Designing a minibinder against a DUF924 domain-containing protein

The most distinctive residue of this site is a tryptophan on a helix of the target, a DUF924 domain-containing protein. It offers a broad aromatic face, with a second tryptophan close by on the same helix and charged residues around them. The binder is a minibinder of 84 residues. All the structures and outcomes described here come from computation; none has been measured in the laboratory.

Target sequence: MSSPRDILNFWFAEGMQTFRAAWFKRDDAFDAEIRQHFGNLVVPAREGALDAWAETPEGALALLLLLDQFPRNLFRGSPEAFASDAHARQVARRAVLERRHDLAMGTVARSFFYLPFEHGEAMEDQNLSVALFEGLRDDAASRAPGGTIDYAWRHWLVIHRFGRFPHRNKVLGRTDTPDETLYLARPDAGF
Starting binder sequence: MDDIEEAYEEYLLSRLGIDPEEIDDVDDVDTDDIDLDNYEEQFDGDLAEAVSMLLIAYDPDSPEFRKGLKRLVKAYRKRKRRRR

Structure prediction before any mutation:
């Protein structure tokens, strides 16, 4: 069975503090590697079988990737992409607020502890997200336009405005409101 | 919550490159002549973008919007004086 280290070596193959475009843009070869090497872990993680990984900073980070990131790579266009988001937030709350596992990481890796909150459709999750991401402001790339702090506030704004992410409506079988229809026509909708 | 709204305003000011602590008192800023239906033609891209983000967050008739708009305009004018 693949270990936390195997997942982290894959995800951060270019270094723990090096951004990789494949994290946030569709890349079929990257997705195929995830499926080939780690696809068998996604359902066990969702079901709680790997929760003991969260006892260490590296284990918690690897588990959060399995819960919050890998489903988005593997299940594009399906509700299954979001199916373990609530579990990811529960793991992240304990890892961050109780254990401070996030502080064992530099800025780039640390942001993956916070992304589960950014993905939440509750205003409480979004408030926590922006508070945590604002803690990265010492890093110039994080505070720049297009950086992680900027994206956190852009997500916060969408939930503040609509109470949900309208770009998920089609996948989740939710009917757009008139205001959401206007928003979705914009080129920056869906981030 | 008031703390989050303040943090959002400070985030918008930081996008203009201005330290929020430099923009405190805006009672003397007049924004009555700003056309909210056509502000993108009145402002350069940085200010126009910040105003659009403020309009997403607040009703333009709200006190929160008026205060935020005055802060953005004051910050933008301060930035332009420094660049000249």
């Amino acid at each position: 069975m693949s270990s936390p280290r195997d997942i982290l070596n894959f995800w951060f193959a270019e270094g723990m503090q090096t951004f990789r475009a494949a994290w946030f843009k569709r890349d079929d070869a990257f997705d195929a590697e995830i499926r080939q090497h780690f696809g068998n872990l996604v359902v066990p993680a969702r079901e709680g079988a790997l929760d003991a990984w969260a006892e260490t900073p590296e284990g918690a980070l690897a588990l959060l990737l399995l819960l919050d990131q890998f489903p988005r790579n593997l299940f594009r266009g399906s509700p299954e992409a979001f199916a373990s988001d609530a579990h990811a937030r529960q793991v992240a709350r304990r890892a961050v607020l109780e254990r401070r596992h996030d502080l064992a990481m530099g800025t780039v890796a640390r942001s993956f502890f916070y992304l589960p909150f950014e993905h939440g459709e509750a205003m409480e999750d979004q408030n926590l997200s922006v508070a945590l991401f604002e803690g990265l402001r010492d890093d110039a790339a994080s505070r720049a336009p297009g950086g992680t702090i900027d994206y956190a506030w852009r997500h916060w704004l969408v939930i503040h405005r609509f109470g949900r992410f309208p770009h998920r409506n089609k996948v989740l079988g939710r009917t757009d409101t008139p205001d959401e229809t206007l928003y979705l026509a914009r080129p920056d909708a869906g981030f | 919550m008031d703390d989050i709204e303040e943090a959002y305003e400070e985030y918008l000011l930081s996008r203009l490159g201005i330290d929020p602590e430099e923009i405190d008192d805006v009672d003397d800023v007049d924004t009555d002549d700003i056309d909210l239906d056509n502000y993108e033609e009145q402002f350069d891209g940085d200010l126009a973008e910040a105003v659009s983000m403020l309009l997403i967050a607040y009703d333009p008739d709200s006190p929160e919007f008026r205060k935020g708009l005055k802060r953005l305009v004051k910050a933008y004018r301060k930035r332009k004086r420094r660049r000249r």

That tryptophan is the target's Trp153, and its neighbour is Trp156. In the starting model the binder's first helix lies against them: Ala7, Tyr8 and Tyr11 all touch Trp153, and Tyr8 also reaches Trp156 and the target's Leu157. Ile4, in the loop before that helix, packs against Trp156 and the target's Asn127. Further along, Tyr11 hydrogen-bonds to the target's Asp150, Arg15 forms a salt bridge with the same aspartate, and Ser14 hydrogen-bonds to the target's Arg137. From the binder's second helix, Ile56 covers Leu157 and the target's Arg161. This starting binder is the first reference, and each design below is compared with the best one so far.

The first design makes one change, Ser14Asp, on the first helix, where the serine hydrogen-bonds to the target's Arg137. Carrying Ser14Asp, the complex with the target is predicted to be far less stable than the reference, which stays as it is. The model finds no reliable pose for the variant. An acid facing an arginine might look attractive on charge alone, so the known contacts do not explain the result.

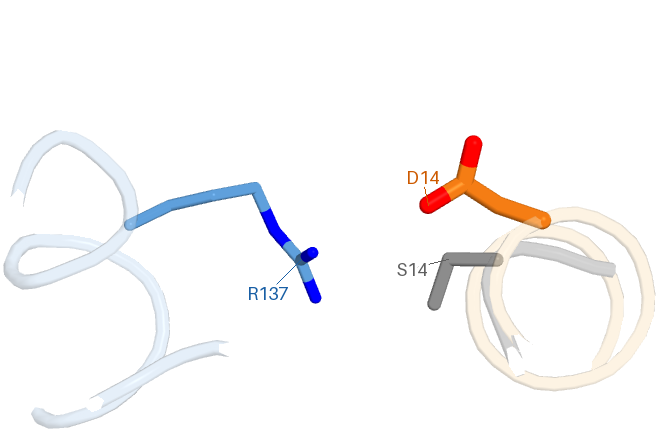
Close-up of Ser14Asp with the target's Arg137; the old side chain is gray, the new one orange and the target's residue blue. Here and below, any dashes link polar atoms that lie close in one sampled model; the discussion ignores those that don't recur across predictions.

The next design combines Ala7His and Asp59Pro. Ala7 sits on the first helix against the target's Trp153, while Asp59, in a loop after the second helix, has no steady contact with the target. The pair is likely, relative to the reference, detrimental to binding the target, and it is dropped. The new contacts cannot be read with confidence. Histidine is larger and more polar than alanine, which may suit the spot beside Trp153 poorly, but this pair cannot say which change does the harm.

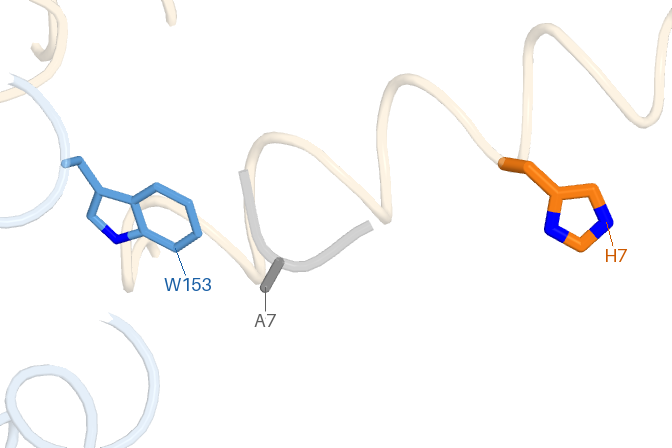
Close-up of Ala7His near the target's Trp153, with the variant laid onto the earlier design's pose.

Tyr11Phe and Arg15Tyr come together in the third design. Tyr11 packs on the target's Asp150 and Trp153 and hydrogen-bonds to Asp150; Arg15 holds its salt bridge with that same aspartate. With both changes in place, predicted binding falls sharply, and the reference stands. No dependable pose emerges. Phenylalanine has no hydroxyl and tyrosine no positive charge, so Asp150 probably loses both polar partners at once, though the two losses cannot be weighed separately.

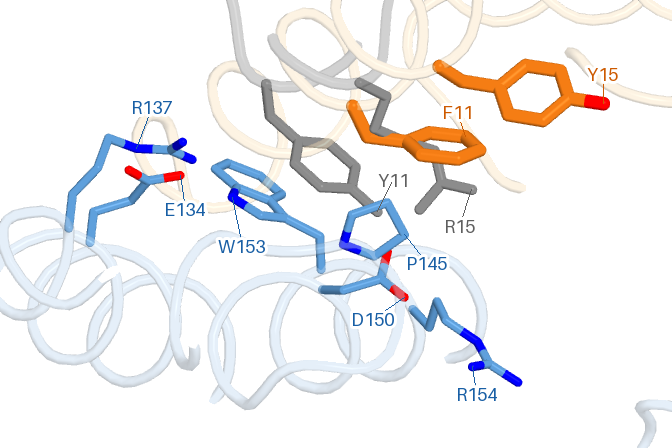
Close-up of Tyr11Phe and Arg15Tyr with the target's Glu134, Arg137, Pro145, Asp150, Trp153 and Arg154, the variant laid onto the earlier design's pose.

Another pair follows: Glu5Asp, in the loop leading into the first helix, and Asp59Pro. Neither original residue has a steady contact with the target. Under Glu5Asp and Asp59Pro, affinity for the target is predicted to go down, and neither change is kept. The pose is again unreliable, and with no contacts lost at either position, the interface offers no explanation.

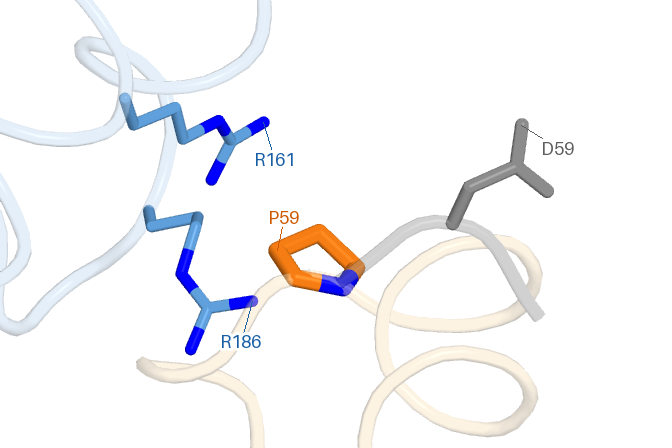
Close-up of Asp59Pro with the target's Arg161 and Arg186, the variant laid onto the earlier design's pose.

Attention moves to the second helix with Ile56Met. The isoleucine packs on the target's Leu157 and Arg161. Introduce Ile56Met and what you get is a predicted improvement in binding, so methionine enters the reference. Met56 keeps both contacts and adds the target's Val158 and Tyr183. Its longer, flexible nonpolar side chain probably covers more of this surface.

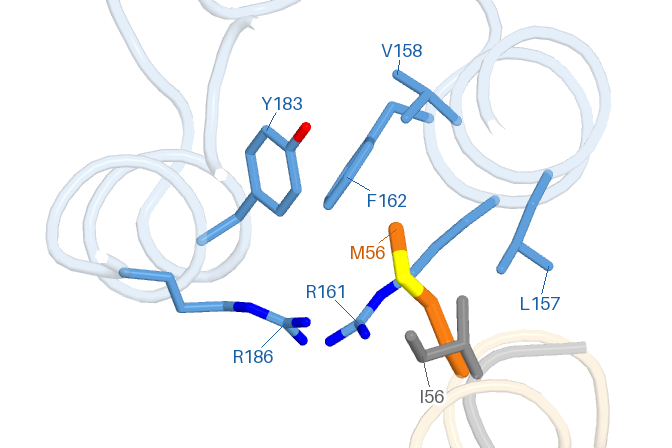
Close-up of Ile56Met with the target's Leu157, Val158, Arg161, Phe162, Tyr183 and Arg186.

Tyr11Leu and Ser52Ala are tried next. Tyr11 still packs on the target's Asp150 and Trp153 and hydrogen-bonds to Asp150, while Ser52, on the second helix, only grazes the target's Arg186. Scored by the model, the Tyr11Leu and Ser52Ala variant gets a clear verdict: strongly detrimental. It is discarded, with no trustworthy pose to examine. Leucine has neither an aromatic ring nor a polar group, which probably matters more than a grazing serine, but the pair leaves that unproven.

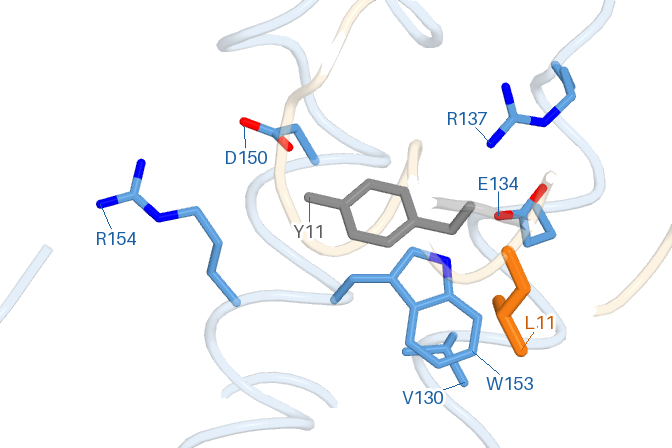
Close-up of Tyr11Leu with the target's Val130, Glu134, Arg137, Asp150, Trp153 and Arg154, the variant laid onto the earlier design's pose.

Asp59Pro now appears alone, at a loop residue with no steady contact in the reference. Carrying Asp59Pro, the complex is predicted to be much less stable than the reference, and aspartate stays. The binder adopts a different pose, in which Pro59 makes only slight contact with the target's Asn127. Proline restricts the backbone, and that may be what disturbs the loop and, with it, the docking.

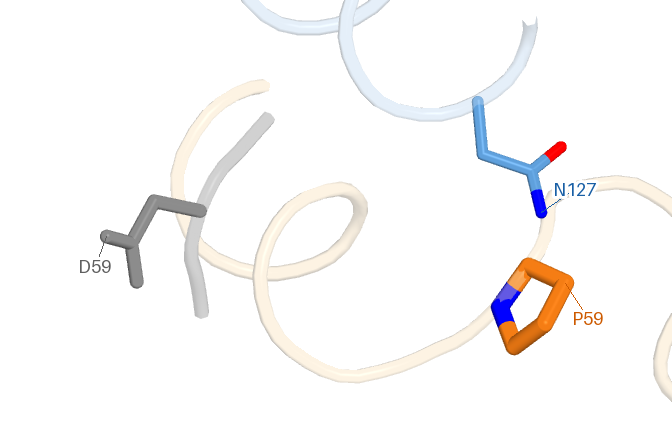
Close-up of Asp59Pro with the target's Asn127, the old binder laid onto the new pose.

Two hydrophobic contacts change together in Ile4Val and Tyr8Ile. In the reference, Ile4 packs on the target's Asn127, Trp153 and Trp156, and Tyr8 on Trp153, Trp156 and Leu157. The pair is likely, relative to the reference, strongly detrimental to binding the target, and is not carried forward. The model gives no firm pose. Both new side chains are smaller, and isoleucine lacks the aromatic ring of tyrosine, so the tryptophans are probably covered less well; the share of each change is unknown.

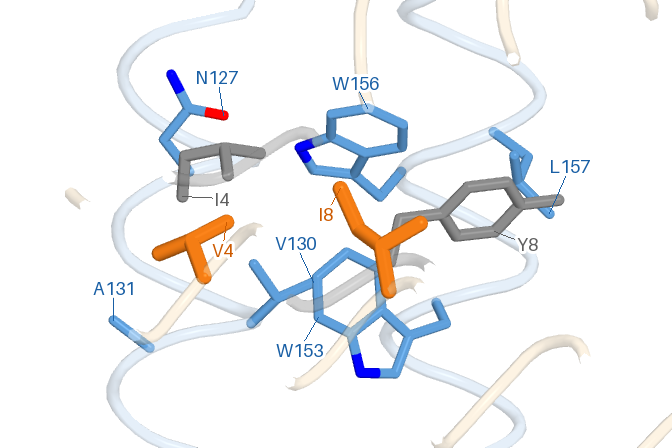
Close-up of Tyr8Ile and Ile4Val with the target's Asn127, Val130, Ala131, Trp153, Trp156 and Leu157.

Glu5Asp returns, this time with Tyr8Phe. Glu5 has no steady contact, and Tyr8 packs on the target's Trp153, Trp156 and Leu157. With Glu5Asp and Tyr8Phe in place, predicted binding rises, and both join the reference. Phe8 keeps all three of the tyrosine's contacts, Asp5 now packs on Trp156, and Ile4 gives up its contact with Trp153. The less polar ring of phenylalanine may suit this hydrophobic patch, though the gain belongs to the pair.

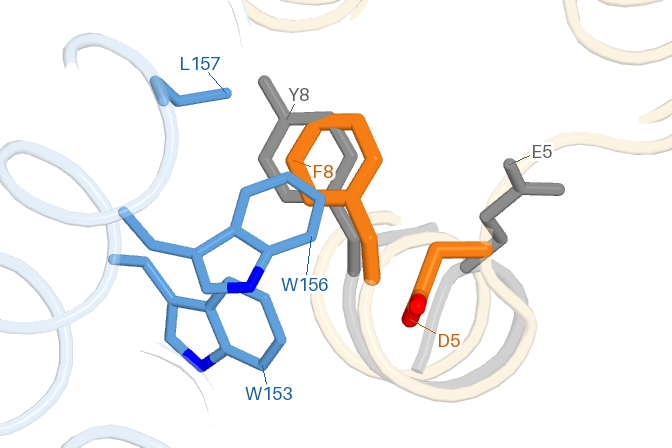
Close-up of Tyr8Phe and Glu5Asp with the target's Trp153, Trp156 and Leu157.

The combination of Ala7His and Asp59Pro is tested against this newer reference. Ala7 packs on the target's Trp153, and Asp59 now lightly touches the target's Arg161. Under these two changes, affinity for the target is predicted to go down steeply, and the reference is unchanged. The variant's contacts remain unresolved. Since Asp59Pro did comparable damage by itself in the earlier reference, histidine at position 7 cannot be judged from this.

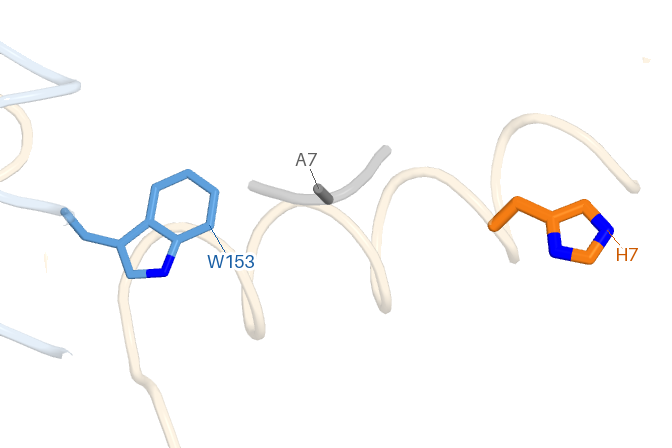
Close-up of Ala7His with the target's Trp153, the variant laid onto the earlier design's pose.

Asp59Pro is then made on its own in the same reference, where Asp59 grazes the target's Arg161. Introduce Asp59Pro and what you get is a large predicted decline in binding, so it is set aside. There is no confident placement to inspect. Proline removes a negative charge near an arginine as well as stiffening the loop, and either could contribute.

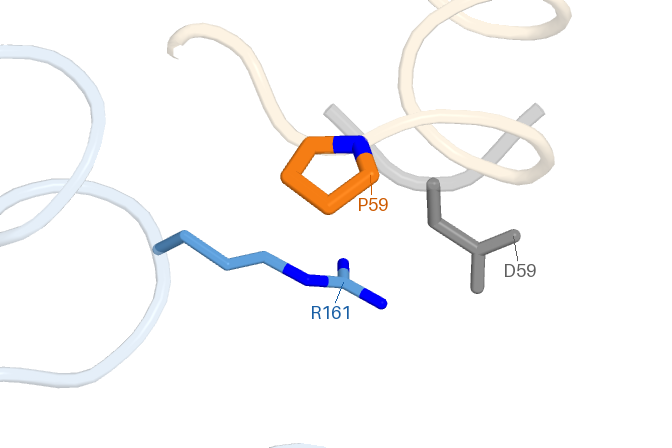
Close-up of Asp59Pro with the target's Arg161, the variant laid onto the earlier design's pose.

Phe8His and Tyr11Arg alter two neighbouring contacts on the first helix. Phe8 packs on the target's Trp153, Trp156 and Leu157; Tyr11 packs on Asp150 and Trp153 and hydrogen-bonds to Asp150. Scored computationally, the Phe8His and Tyr11Arg variant is judged severely detrimental, and the reference holds. Its pose is too uncertain to describe. Two hydrophobic aromatic surfaces give way to more polar side chains, a likely cost beside the tryptophans, but a shared one.

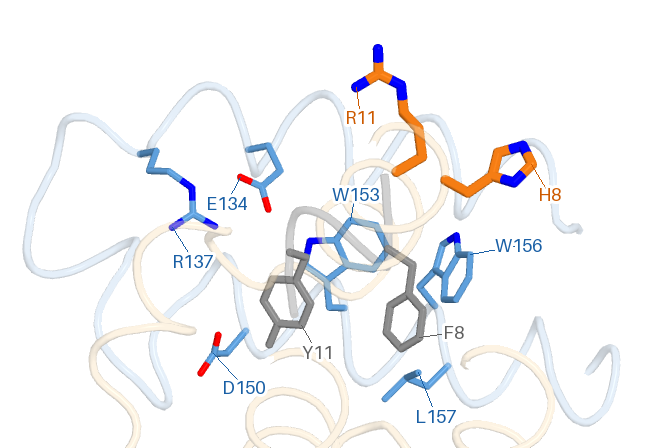
Close-up of Phe8His and Tyr11Arg with the target's Glu134, Arg137, Asp150, Trp153, Trp156 and Leu157, the variant laid onto the earlier design's pose.

The following design pairs Tyr11Trp with Ala57Leu. Tyr11 makes the contacts just described, and Ala57, on the second helix, hydrogen-bonds through its backbone to the target's His160. Carrying Tyr11Trp and Ala57Leu, the complex is predicted to be about as stable as the reference, which is retained. Trp11 still packs on Asp150 and Trp153 but loses the hydrogen bond. Leu57 packs on Trp156, Leu157 and His160 in place of the backbone bond, and Ile4 regains Trp153. Added hydrophobic contact may offset the lost polar ones.

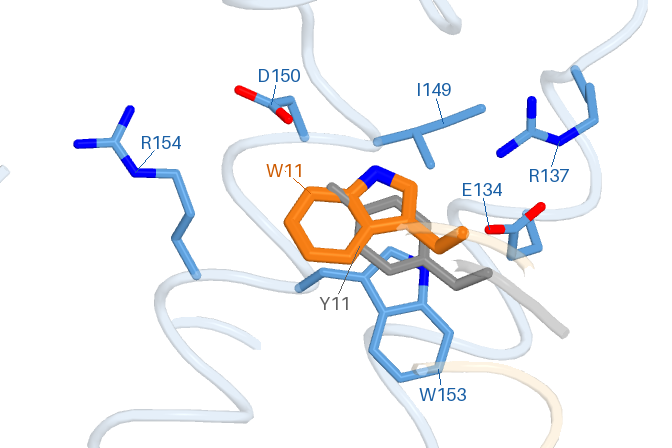
Close-up of Tyr11Trp with the target's Glu134, Arg137, Ile149, Asp150, Trp153 and Arg154.

Tyr11His tests the same position alone, replacing the tyrosine that packs on Asp150 and Trp153 and hydrogen-bonds to Asp150. Tyr11His is likely, relative to the reference, highly detrimental to binding the target, and tyrosine remains. The variant has no well-defined pose. Histidine is aromatic, but smaller and more polar than tyrosine or tryptophan, so it probably covers Trp153 less fully.

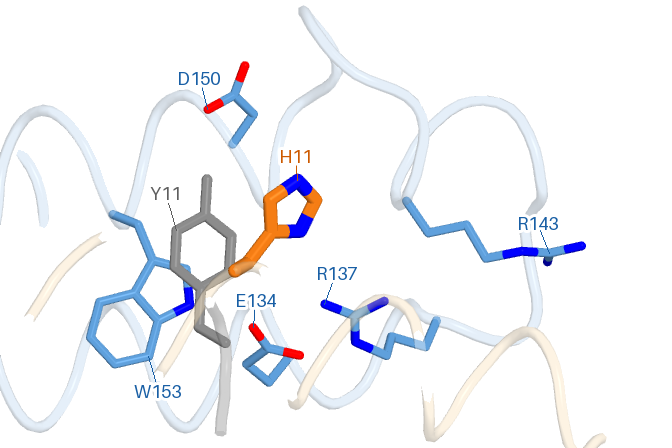
Close-up of Tyr11His with the target's Glu134, Arg137, Arg143, Asp150 and Trp153.

Phe8Tyr, which restores the starting residue, is joined to Tyr11Arg. Phe8 packs on the target's two tryptophans and Leu157, and Tyr11 on Asp150 and Trp153, with its hydrogen bond to Asp150. With both changes in place, predicted binding falls heavily, and neither is adopted. No pose can be relied on. Tyrosine at position 8 served the earlier reference, so the loss of the aromatic ring at position 11 is the likelier problem, though not an isolated one.

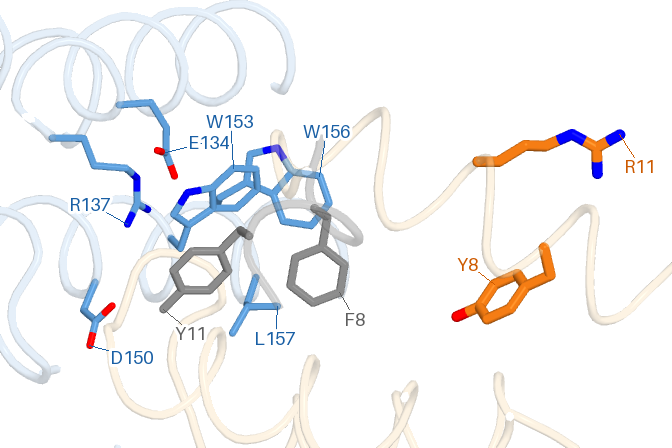
Close-up of Tyr11Arg and Phe8Tyr with the target's Glu134, Arg137, Asp150, Trp153, Trp156 and Leu157, the variant laid onto the earlier design's pose.

Thr31Ile, in a loop without steady target contact, is combined with Met56Ile, which brings back the starting residue. Met56 packs on the target's Leu157, Val158 and Tyr183. Under Thr31Ile and Met56Ile, affinity for the target is predicted to go up, and both are carried forward. Ile31 still has no steady contact. Ile56 packs on Leu157, Val158 and Arg186, and its backbone hydrogen-bonds to Arg161, as does that of Leu55. The binder's Glu49 gains a salt bridge with the target's Arg154, though Arg15 now sits near that like-charged arginine, and Tyr11 no longer packs on Asp150. The new polar contacts probably help, but the gain cannot be assigned to either change.

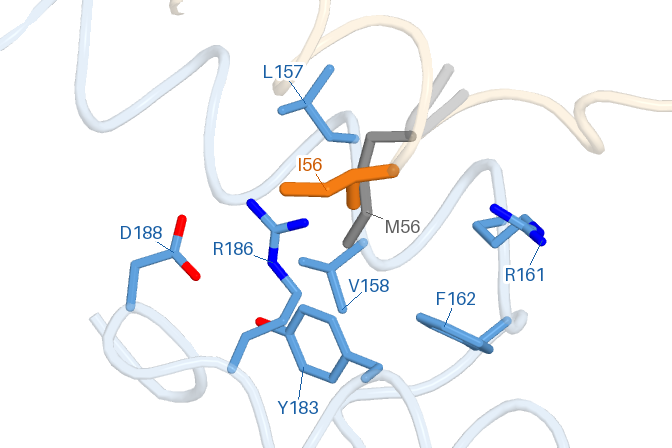
Close-up of Met56Ile with the target's Leu157, Val158, Arg161, Phe162, Tyr183, Arg186 and Asp188.

Asp59Trp places a large aromatic side chain in the loop where Asp59 grazes the target's Arg161. Introduce Asp59Trp and what you get is a steep predicted decline in binding, so aspartate is kept. The variant's pose is unclear. Tryptophan lacks proline's rigid ring but also lacks aspartate's negative charge, so the missing charge near Arg161 may be part of the trouble.

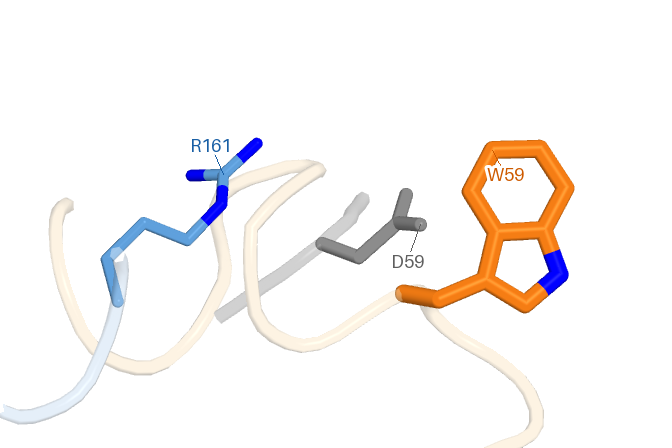
Close-up of Asp59Trp with the target's Arg161, the variant laid onto the earlier design's pose.

Tyr39Leu and Asp59Pro are made together, both in loops. Tyr39 has no steady contact with the target, and Asp59 only brushes Arg161. Scored in the model, the Tyr39Leu and Asp59Pro variant is rated markedly detrimental, and the reference is untouched. Its contacts cannot be assigned. Proline at position 59 is enough to account for a loss of this size, so the effect of Tyr39Leu stays hidden.

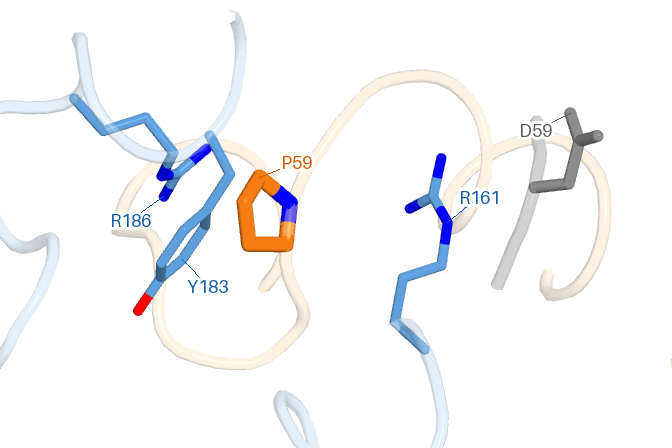
Close-up of Asp59Pro with the target's Arg161, Tyr183 and Arg186, the variant laid onto the earlier design's pose.

The best design overall is therefore the one that gained Thr31Ile and Met56Ile. It differs from the start at three positions, Glu5Asp, Tyr8Phe and Thr31Ile, with position 56 back to isoleucine, and it is predicted to bind far better than the starting binder.

Final binder sequence: MDDIDEAFEEYLLSRLGIDPEEIDDVDDVDIDDIDLDNYEEQFDGDLAEAVSMLLIAYDPDSPEFRKGLKRLVKAYRKRKRRRR

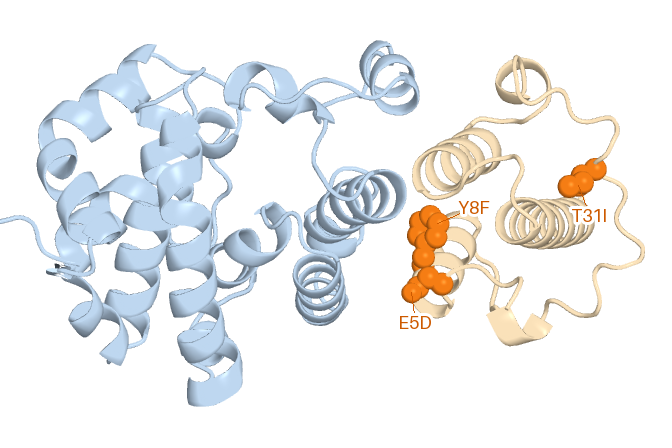
The whole final complex, with the target in pale blue, the binder in pale orange and the side chains that differ from the start as orange spheres.

What the predictions favor, above all, is a first helix that covers the target's Trp153 and Trp156 with aromatic side chains. Position 8 works as tyrosine or phenylalanine, whereas isoleucine and histidine appear only in losing pairs. Position 11 favors tyrosine, which also hydrogen-bonds to Asp150. Tryptophan is tolerated alongside Ala57Leu, while histidine alone costs a great deal; phenylalanine, leucine and arginine also fare badly, each with another change beside it. Ala7 fits against Trp153, and histidine there remains untested on its own.

Around that aromatic centre, the target wants polar partners. Keeping Ser14 near Arg137 is favored, since aspartate is much worse for reasons the contacts do not show. Arg15 suits the acidic Asp150, and Glu49 suits Arg154, although Arg15 was changed only alongside Tyr11 and Glu49 never was.

On the second helix, position 56 calls for a nonpolar side chain against Leu157 and Val158. Both isoleucine and methionine serve, depending on the rest of the design. The backbone bonds from this stretch to His160 and Arg161 also seem worth preserving. The clearest thing to avoid is replacing Asp59: proline alone, in two references, and tryptophan alone are all predicted to be severely harmful, even though aspartate itself barely meets the target. The benefits of Asp5 and Ile31 are less certain, because each arrived with a partner.